The target is a winged helix-turn-helix transcriptional regulator from Luteolibacter, and the starting design is a 94-residue minibinder.

Target: MSGTKTRLRAGLKEQGKALAGARKPLALGHPVRWALIREVAFHGPLPVKELAQRLGVDRPALSSHLPQLLECGIVAVFPDPGGDARRRCIGLSESATCHQNGHGLEVDFGELVVRFGEKGE

Starting design: LRRALNAGKAWNELVMSDDPPDLSPKQKAALARIVEEFIDAVEVTMREIKEAEARRAEVRRLADKYEAELEAADLPEGYVEGVKDLFELFRQAQ

A model of the two together, with the target as the first chain:
């Protein structure tokens, strides 16, 4: 099993159907991608430069994580809210819904709900 | 396949709009050319090749071709890794 091939059998032994829906959870299975989602959930869409600064990673490293998040539909591209027609931001997909509650900020992606802890910034 | 294409367009738009100062003008041009040409070729493939097996084979050929150009382009590792991951999404698309 340690042959570097990912075997989802042991970690996803729920139902065969669950494997088809596992792309979003797997995309979040990295500290940088998790932190990125947290930032845009709390702060709205942000440009790649600003996200890299907030997360403490360089821009090439951040950029390497974007394909998985974009392909599975967790994030999307948005116009810069400041009106710069050239600038683009990354934010949560429009299909995601957020709500604040007593457990923190919850983001519902449909097949997955993610809860980011308390509001104790 | 369509989902991967949308991700590739989005990735390119995000990265290029950020005006990455860590790339020389030559590196920016190479990165943009590789990704844009690949995306354009995949769009042509989707339009002109209707049989699923032939389409998948052409997409794999394009990914291999442009990955070779990517490796030759002397780009920072994170961009190379990102584009390789993007190409892999296309290789795995049904």
């Amino acid at each position: 099993m340690s042959g570097t091939k990912t075997r989802l059998r042991a970690g996803l032994k729920e139902q065969g159907k669950a494997l088809a829906g596992a792309r979003k959870p797997l995309a979040l299975g990295h500290p940088v991608r998790w932190a990125l989602i947290r930032e845009v959930a709390f702060h709205g869409p942000l440009p790649v430069k600003e996200l890299a600064q907030r997360l403490g990673v360089d821009r090439p490293a951040l950029s390497s994580h974007l394909p998985q998040l974009l392909e599975c539909g967790i994030v999307a591209v948005f116009p810069d809210p400041g009106g710069d027609a050239r600038r683009r931001c990354i934010g949560l997909s429009e299909s995601a819904t957020c709500h604040q509650n007593g457990h923190g900020l919850e983001v519902d992606f449909g097949e997955l709900v993610v809860r980011f802890g308390e509001k104790g910034e | 396949l369509r989902r991967a294409l949308n991700a590739g367009k989005a990735w390119n738009e995000l990265v290029m709009s950020d005006d990455p100062p860590d790339l020389s003008p030559k590196q920016k041009a190479a990165l943009a050319r590789i990704v844009e040409e690949f995306i354009d070729a995949v769009e042509v493939t989707m339009r002109e090749i209707k049989e699923a097996e032939a389409r998948r084979a052409e997409v794999r050929r394009l990914a291999d071709k442009y990955e070779a150009e990517l490796e030759a382009a002397d780009l920072p590792e994170g961009y190379v890794e990102g584009v390789k991951d993007l190409f892999e999404l296309f290789r795995q698309a049904q």

All structures and changes in binding here are computed, not measured.

The binder rests on the target through its first and fourth helices and nearby loops. In helix 1, Ala7, Ala10, Trp11 and Leu14 cover a largely nonpolar patch that includes target Val48, Leu66, Pro67, Leu70, Val77 and Ile90. The following loop brings binder Ser17 and Asp18 to the target's basic Lys49, Arg59, Arg87 and Arg88. Helix 4 runs along the target helix from Pro60 to Glu71. This design is the first reference.

## Variant 1: L86F

With L86F in place, the target is predicted to be engaged less well than by the reference. In helix 4, phenylalanine meets target Pro67 as leucine did, but binder Leu14 and Asp18 lose some packing. The larger ring may shift the fit.

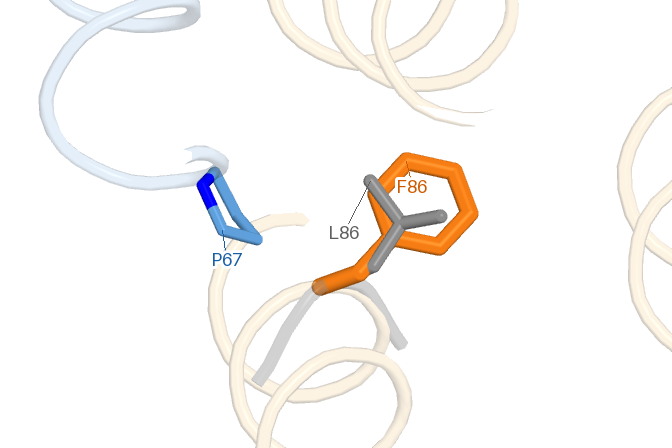
L86F beside target Pro67, with the old side chain gray, the new one orange and target residues blue. Only one of the repeated predictions is pictured each time, with dashes for its possible hydrogen bonds; the text goes by what most predictions agree on, which may be fewer bonds.

## Variant 2: D19W, G78I

Owing to D19W and G78I, the modelled complex weakens sharply. Binder Asp19 only grazed target Arg59, and Gly78 lay near target Pro60, Ala61 and Ser64. The variant cannot be placed reliably. Crowding is plausible, but neither edit can be blamed alone.

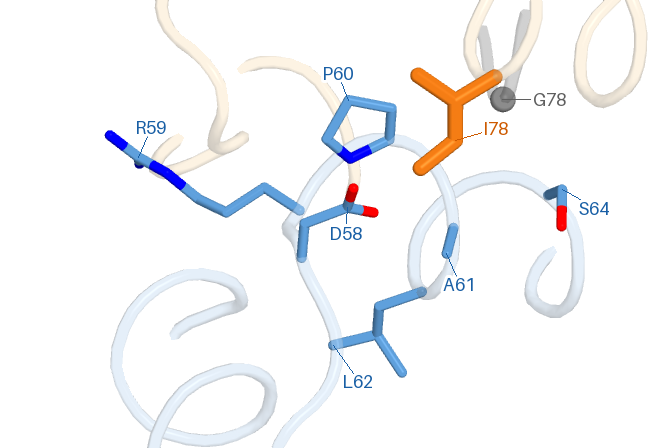
G78I laid onto the earlier pose, with target Asp58 to Leu62 and Ser64.

## Variant 3: G82A

With G82A, binding is expected to increase over the reference. Glycine hardly reached the target from helix 4, whereas alanine sits against target Ser63 and Ser64. The methyl group probably fills a small gap, outweighing some packing lost elsewhere. This becomes the reference.

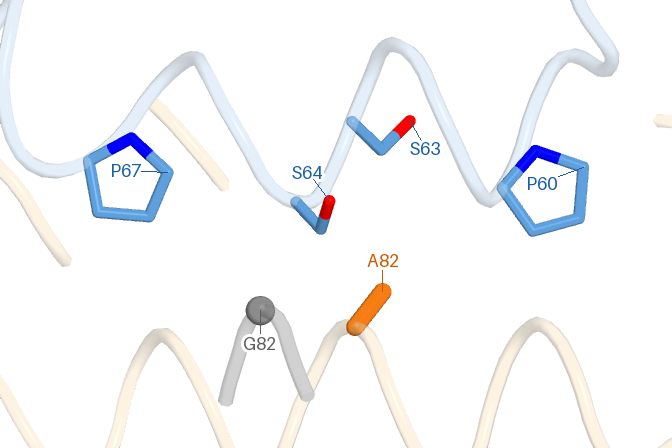
G82A with target Pro60, Ser63, Ser64 and Pro67.

## Variant 4: L86A

L86A appears to impair predicted binding severely. Leucine covered target Pro67, and with alanine no dependable pose emerges. A methyl group is probably too short to maintain this nonpolar contact.

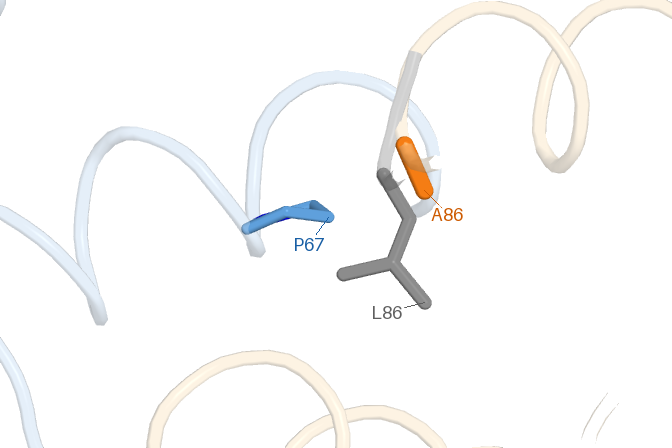
L86A beside target Pro67.

## Variant 5: D18F

With D18F in place, predicted engagement is far worse than for the reference. The loop aspartate formed a salt bridge with target Arg59 and a hydrogen bond to the backbone of target Lys49. A phenyl ring can supply neither, which may explain why the binder's placement becomes uncertain.

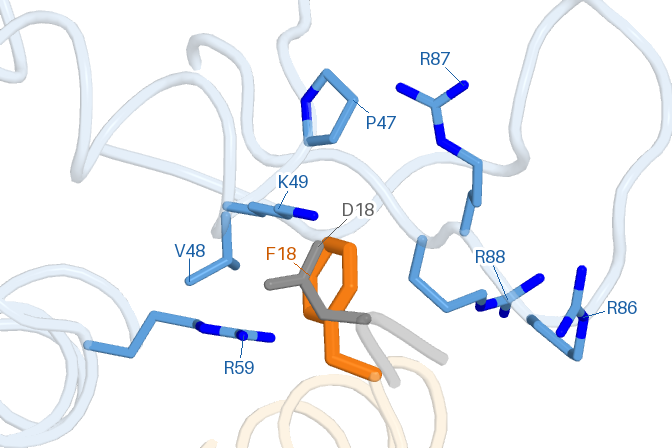
D18F among target Lys49, Arg59 and Arg86 to Arg88.

## Variant 6: Y79K

Owing to Y79K, the complex is predicted to weaken. The helix 4 tyrosine lay against target Pro60, which lysine scarcely reaches, and binder Asp18 loses its hydrogen bond to target Lys49. An aromatic face likely suits proline better than a flexible, charged chain.

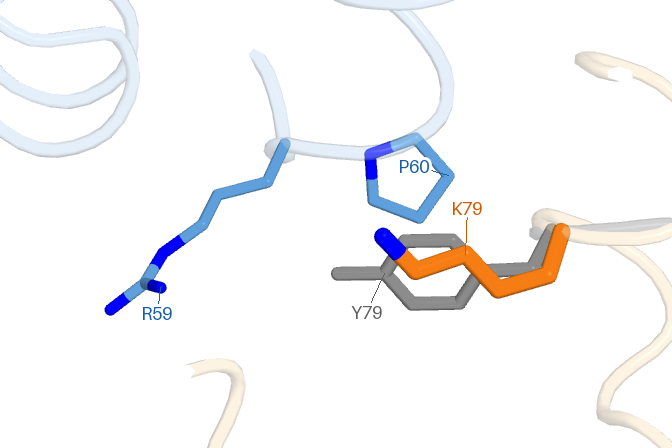
Y79K with target Arg59 and Pro60.

## Variant 7: V15E

For V15E, binding is expected to rise relative to the reference. Valine, in helix 1, only brushed target Ser63. Glutamate hydrogen-bonds to it and forms a salt bridge with target Arg59, apparently repaying some packing lost by binder Trp11 and Asp18. V15E joins G82A in the reference.

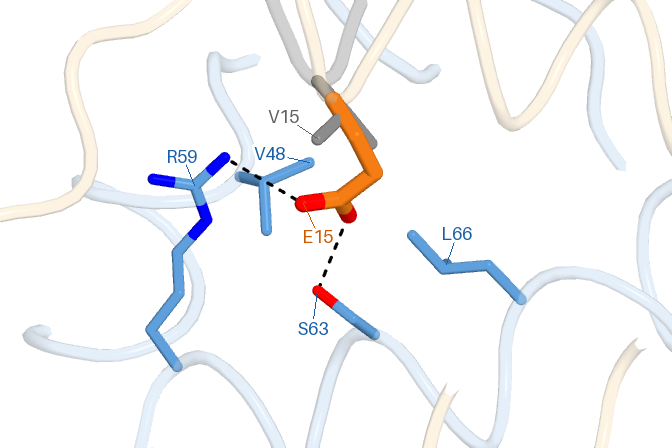
V15E with target Val48, Arg59, Ser63 and Leu66.

## Variant 8: S17D

S17D appears to damage computed binding badly. The loop serine hydrogen-bonded to the backbone of target Arg88, and aspartate trades that bond for a salt bridge with the same residue. A small hydroxyl seems to matter more here than complementary charge.

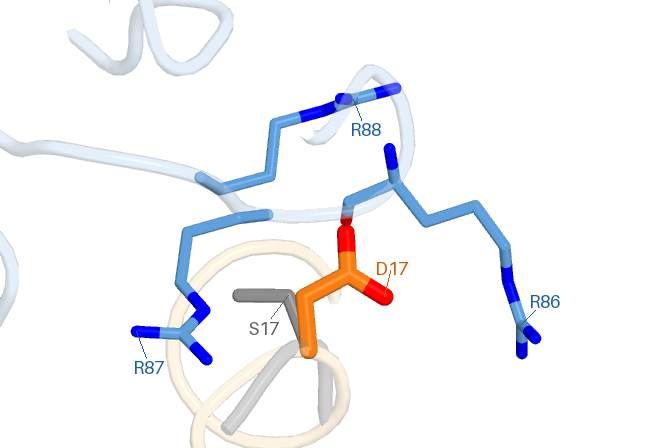
S17D with target Arg86, Arg87 and Arg88.

## Variant 9: L86F

With L86F placed in the updated reference, the target is predicted to be engaged less well. The ring keeps leucine's contact with target Pro67, but binder Ala82 loses target Ser63. Again, the extra bulk seems to disturb packing elsewhere.

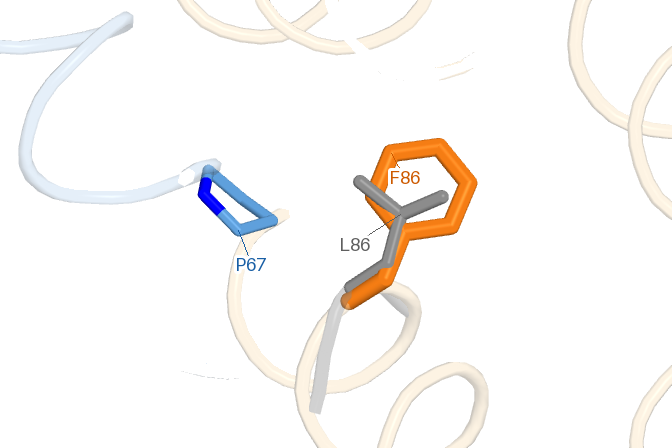
L86F next to target Pro67.

## Variant 10: Y79S

Owing to Y79S, the modelled complex weakens. Serine retains little of tyrosine's contact with target Pro60, and binder Ala82 comes away from target Ser63. Together with Y79K, this suggests that the ring helps seat helix 4.

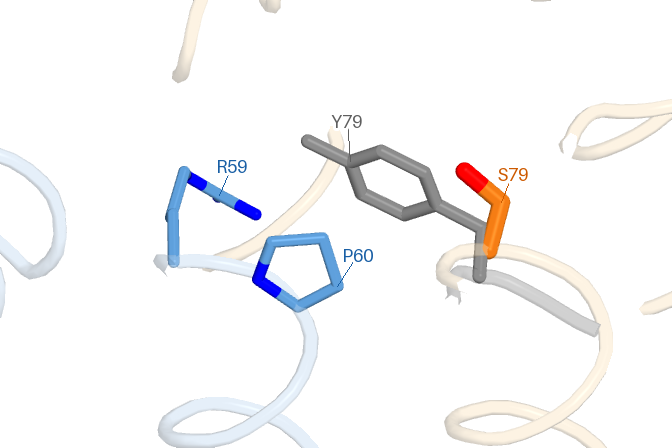
Y79S with target Arg59 and Pro60.

## Variant 11: Q94F

With Q94F, binding is expected to fall far below the reference. The binder's terminal glutamine rested on target Lys13, while phenylalanine finds no lasting partner. That loss alone hardly explains so large a drop.

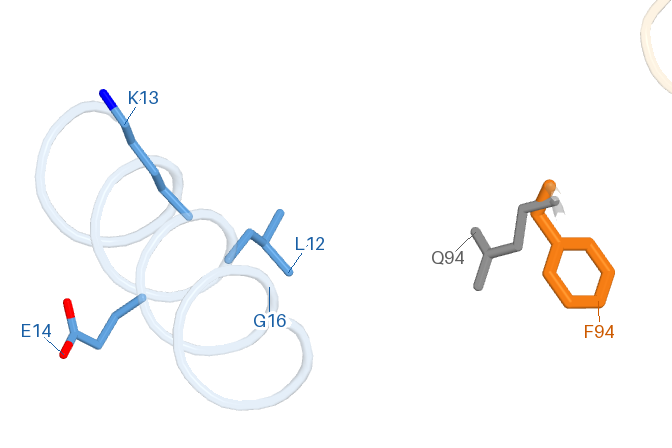
Q94F near target Leu12, Lys13, Glu14 and Gly16.

## Variant 12: A82N

A82N appears to impair predicted binding greatly. Asparagine keeps alanine's contact with target Ser64 and hydrogen-bonds to the backbone of target Pro60, but no longer lies against Ser63. The space probably fits a methyl group better than a larger, polar amide.

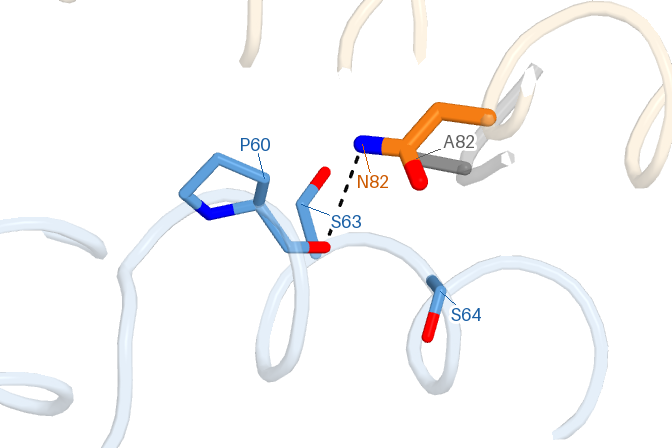
A82N with target Pro60, Ser63 and Ser64.

## Variant 13: E13K

With E13K in place, modelled engagement is about as good as the reference's. The helix 1 salt bridge to target Arg88 gives way to neighbouring positive charges, though the side chains still touch. That bridge apparently contributes little. The reference keeps Glu13.

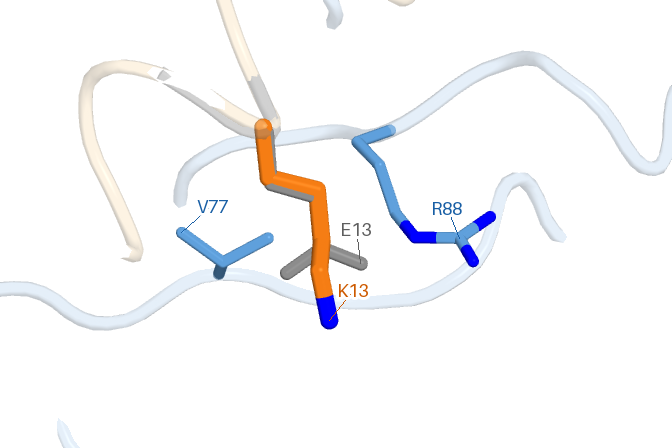
E13K with target Val77 and Arg88.

## Variant 14: R3Q, D18K

Owing to R3Q and D18K, the computed complex weakens. In helix 1, Gln3 escapes the like charge of target Arg23 but gives up the salt bridge to target Glu71. Binder Lys18 pairs with target Asp84 instead of Arg59 and approaches the positive Arg86 and Arg87, while binder Ser17 loses its bond to the target backbone. Repulsion may contribute, but the two edits' effects cannot be separated.

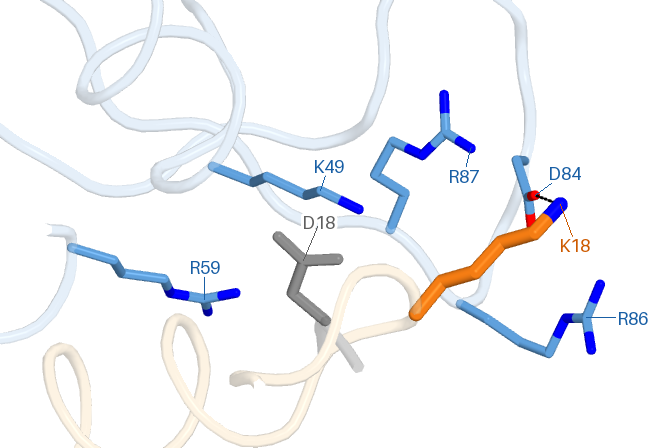
D18K with target Lys49, Arg59, Asp84, Arg86 and Arg87.

## Variant 15: E15D, G78F

Once E15D and G78F are made, binding is expected to decrease steeply, and no reliable pose is found. Aspartate may be too short for glutamate's links to target Arg59 and Ser63, and phenylalanine may crowd target Pro60, which glycine only skimmed. Either or both could be responsible.

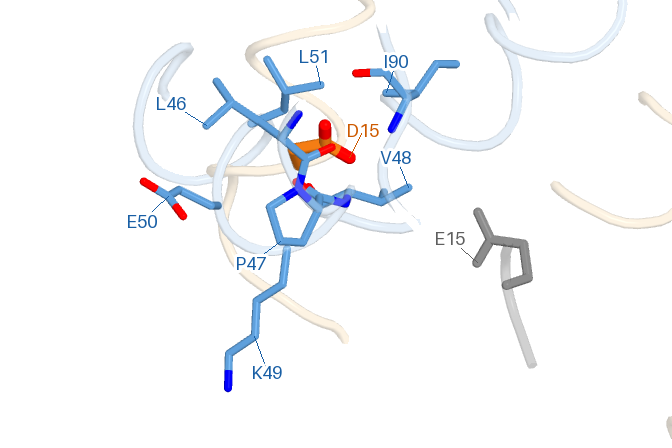
E15D laid onto the earlier pose, with target Leu46 to Leu51 and Ile90.

## Variant 16: G78W

G78W appears to reduce predicted binding drastically. Tryptophan makes fuller contact with target Pro60 than glycine did, yet binder Ala82 loses target Ser63. The indole may wedge helix 4 away, consistent with both earlier variants that carried bulk here.

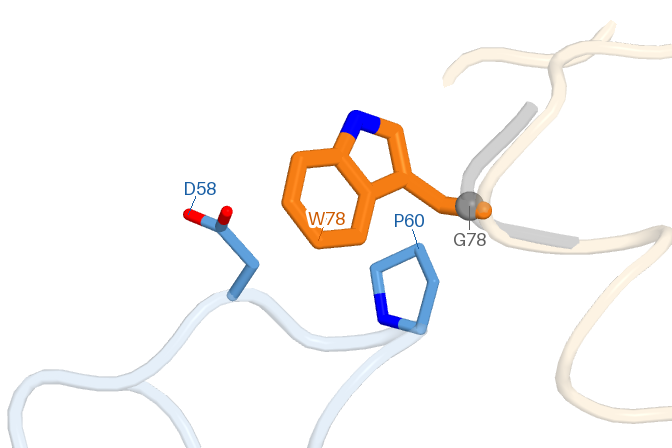
G78W with target Asp58 and Pro60.

## Variant 17: P20N, P21D

With P20N and P21D in place, the target is predicted to be engaged better than by the reference. The loop prolines made little contact, whereas Asn20 lies against target Arg59 and Asp21 forms a salt bridge with target Lys49. Binder Asp18 moves from target Arg59 to Arg86, and the backbone of binder Leu14 gains a hydrogen bond to target Arg59. Removing the prolines may let the loop adapt to this basic surface, though neither edit is tested alone. Both are kept.

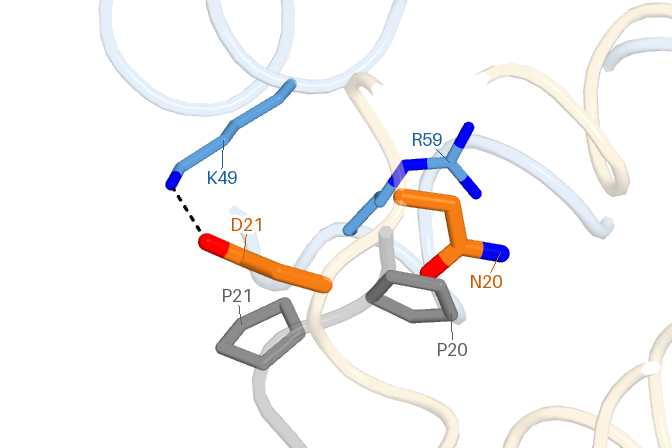
P20N and P21D with target Lys49 and Arg59.

## Final design

The best design carries V15E, P20N, P21D and G82A. It is predicted to bind far better than the start, with a confidently modelled interface.

Final sequence: LRRALNAGKAWNELEMSDDNDDLSPKQKAALARIVEEFIDAVEVTMREIKEAEARRAEVRRLADKYEAELEAADLPEGYVEAVKDLFELFRQAQ

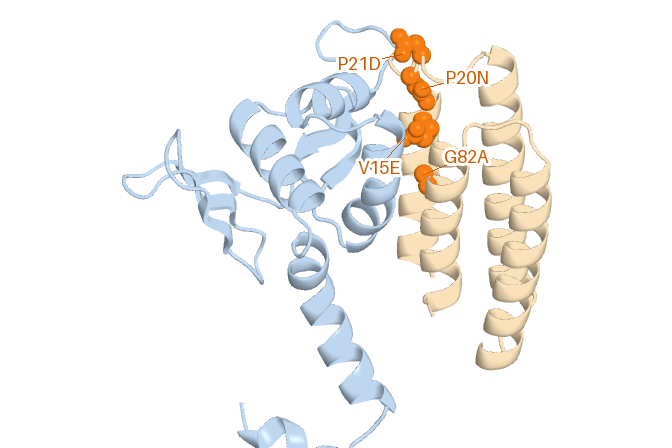
The final complex, with the target pale blue, the binder pale orange and side chains that differ from the start as orange spheres.

## What the target wants

The predictions favor nonpolar packing beside an acidic loop. Binder Ala7, Ala10, Trp11, Leu14 and Leu89 cover the target's nonpolar patch, although no edit tests them. Along helix 4, size appears decisive: tyrosine at 79 for target Pro60, alanine at 82 for target Ser63 and Ser64, leucine at 86 for target Pro67, and glycine at 78.

Facing the target's Lys49, Arg59 and Arg86 to Arg88, the models favor binder Glu15, the hydroxyl of Ser17, Asp18, and the Asn20 and Asp21 pair in place of prolines. Binder Asp19 also pairs with target Arg59 in the final model, while the charge at binder position 13 seems to matter little.

The predictions disfavor bulk at binder position 78, lysine or serine at 79, an amide at 82, a much smaller or larger residue at 86, and phenylalanine at 18 or 94. Even on this basic surface, an added acid can be costly: at 17, the hydrogen bond to the target backbone appears to be worth more than a salt bridge.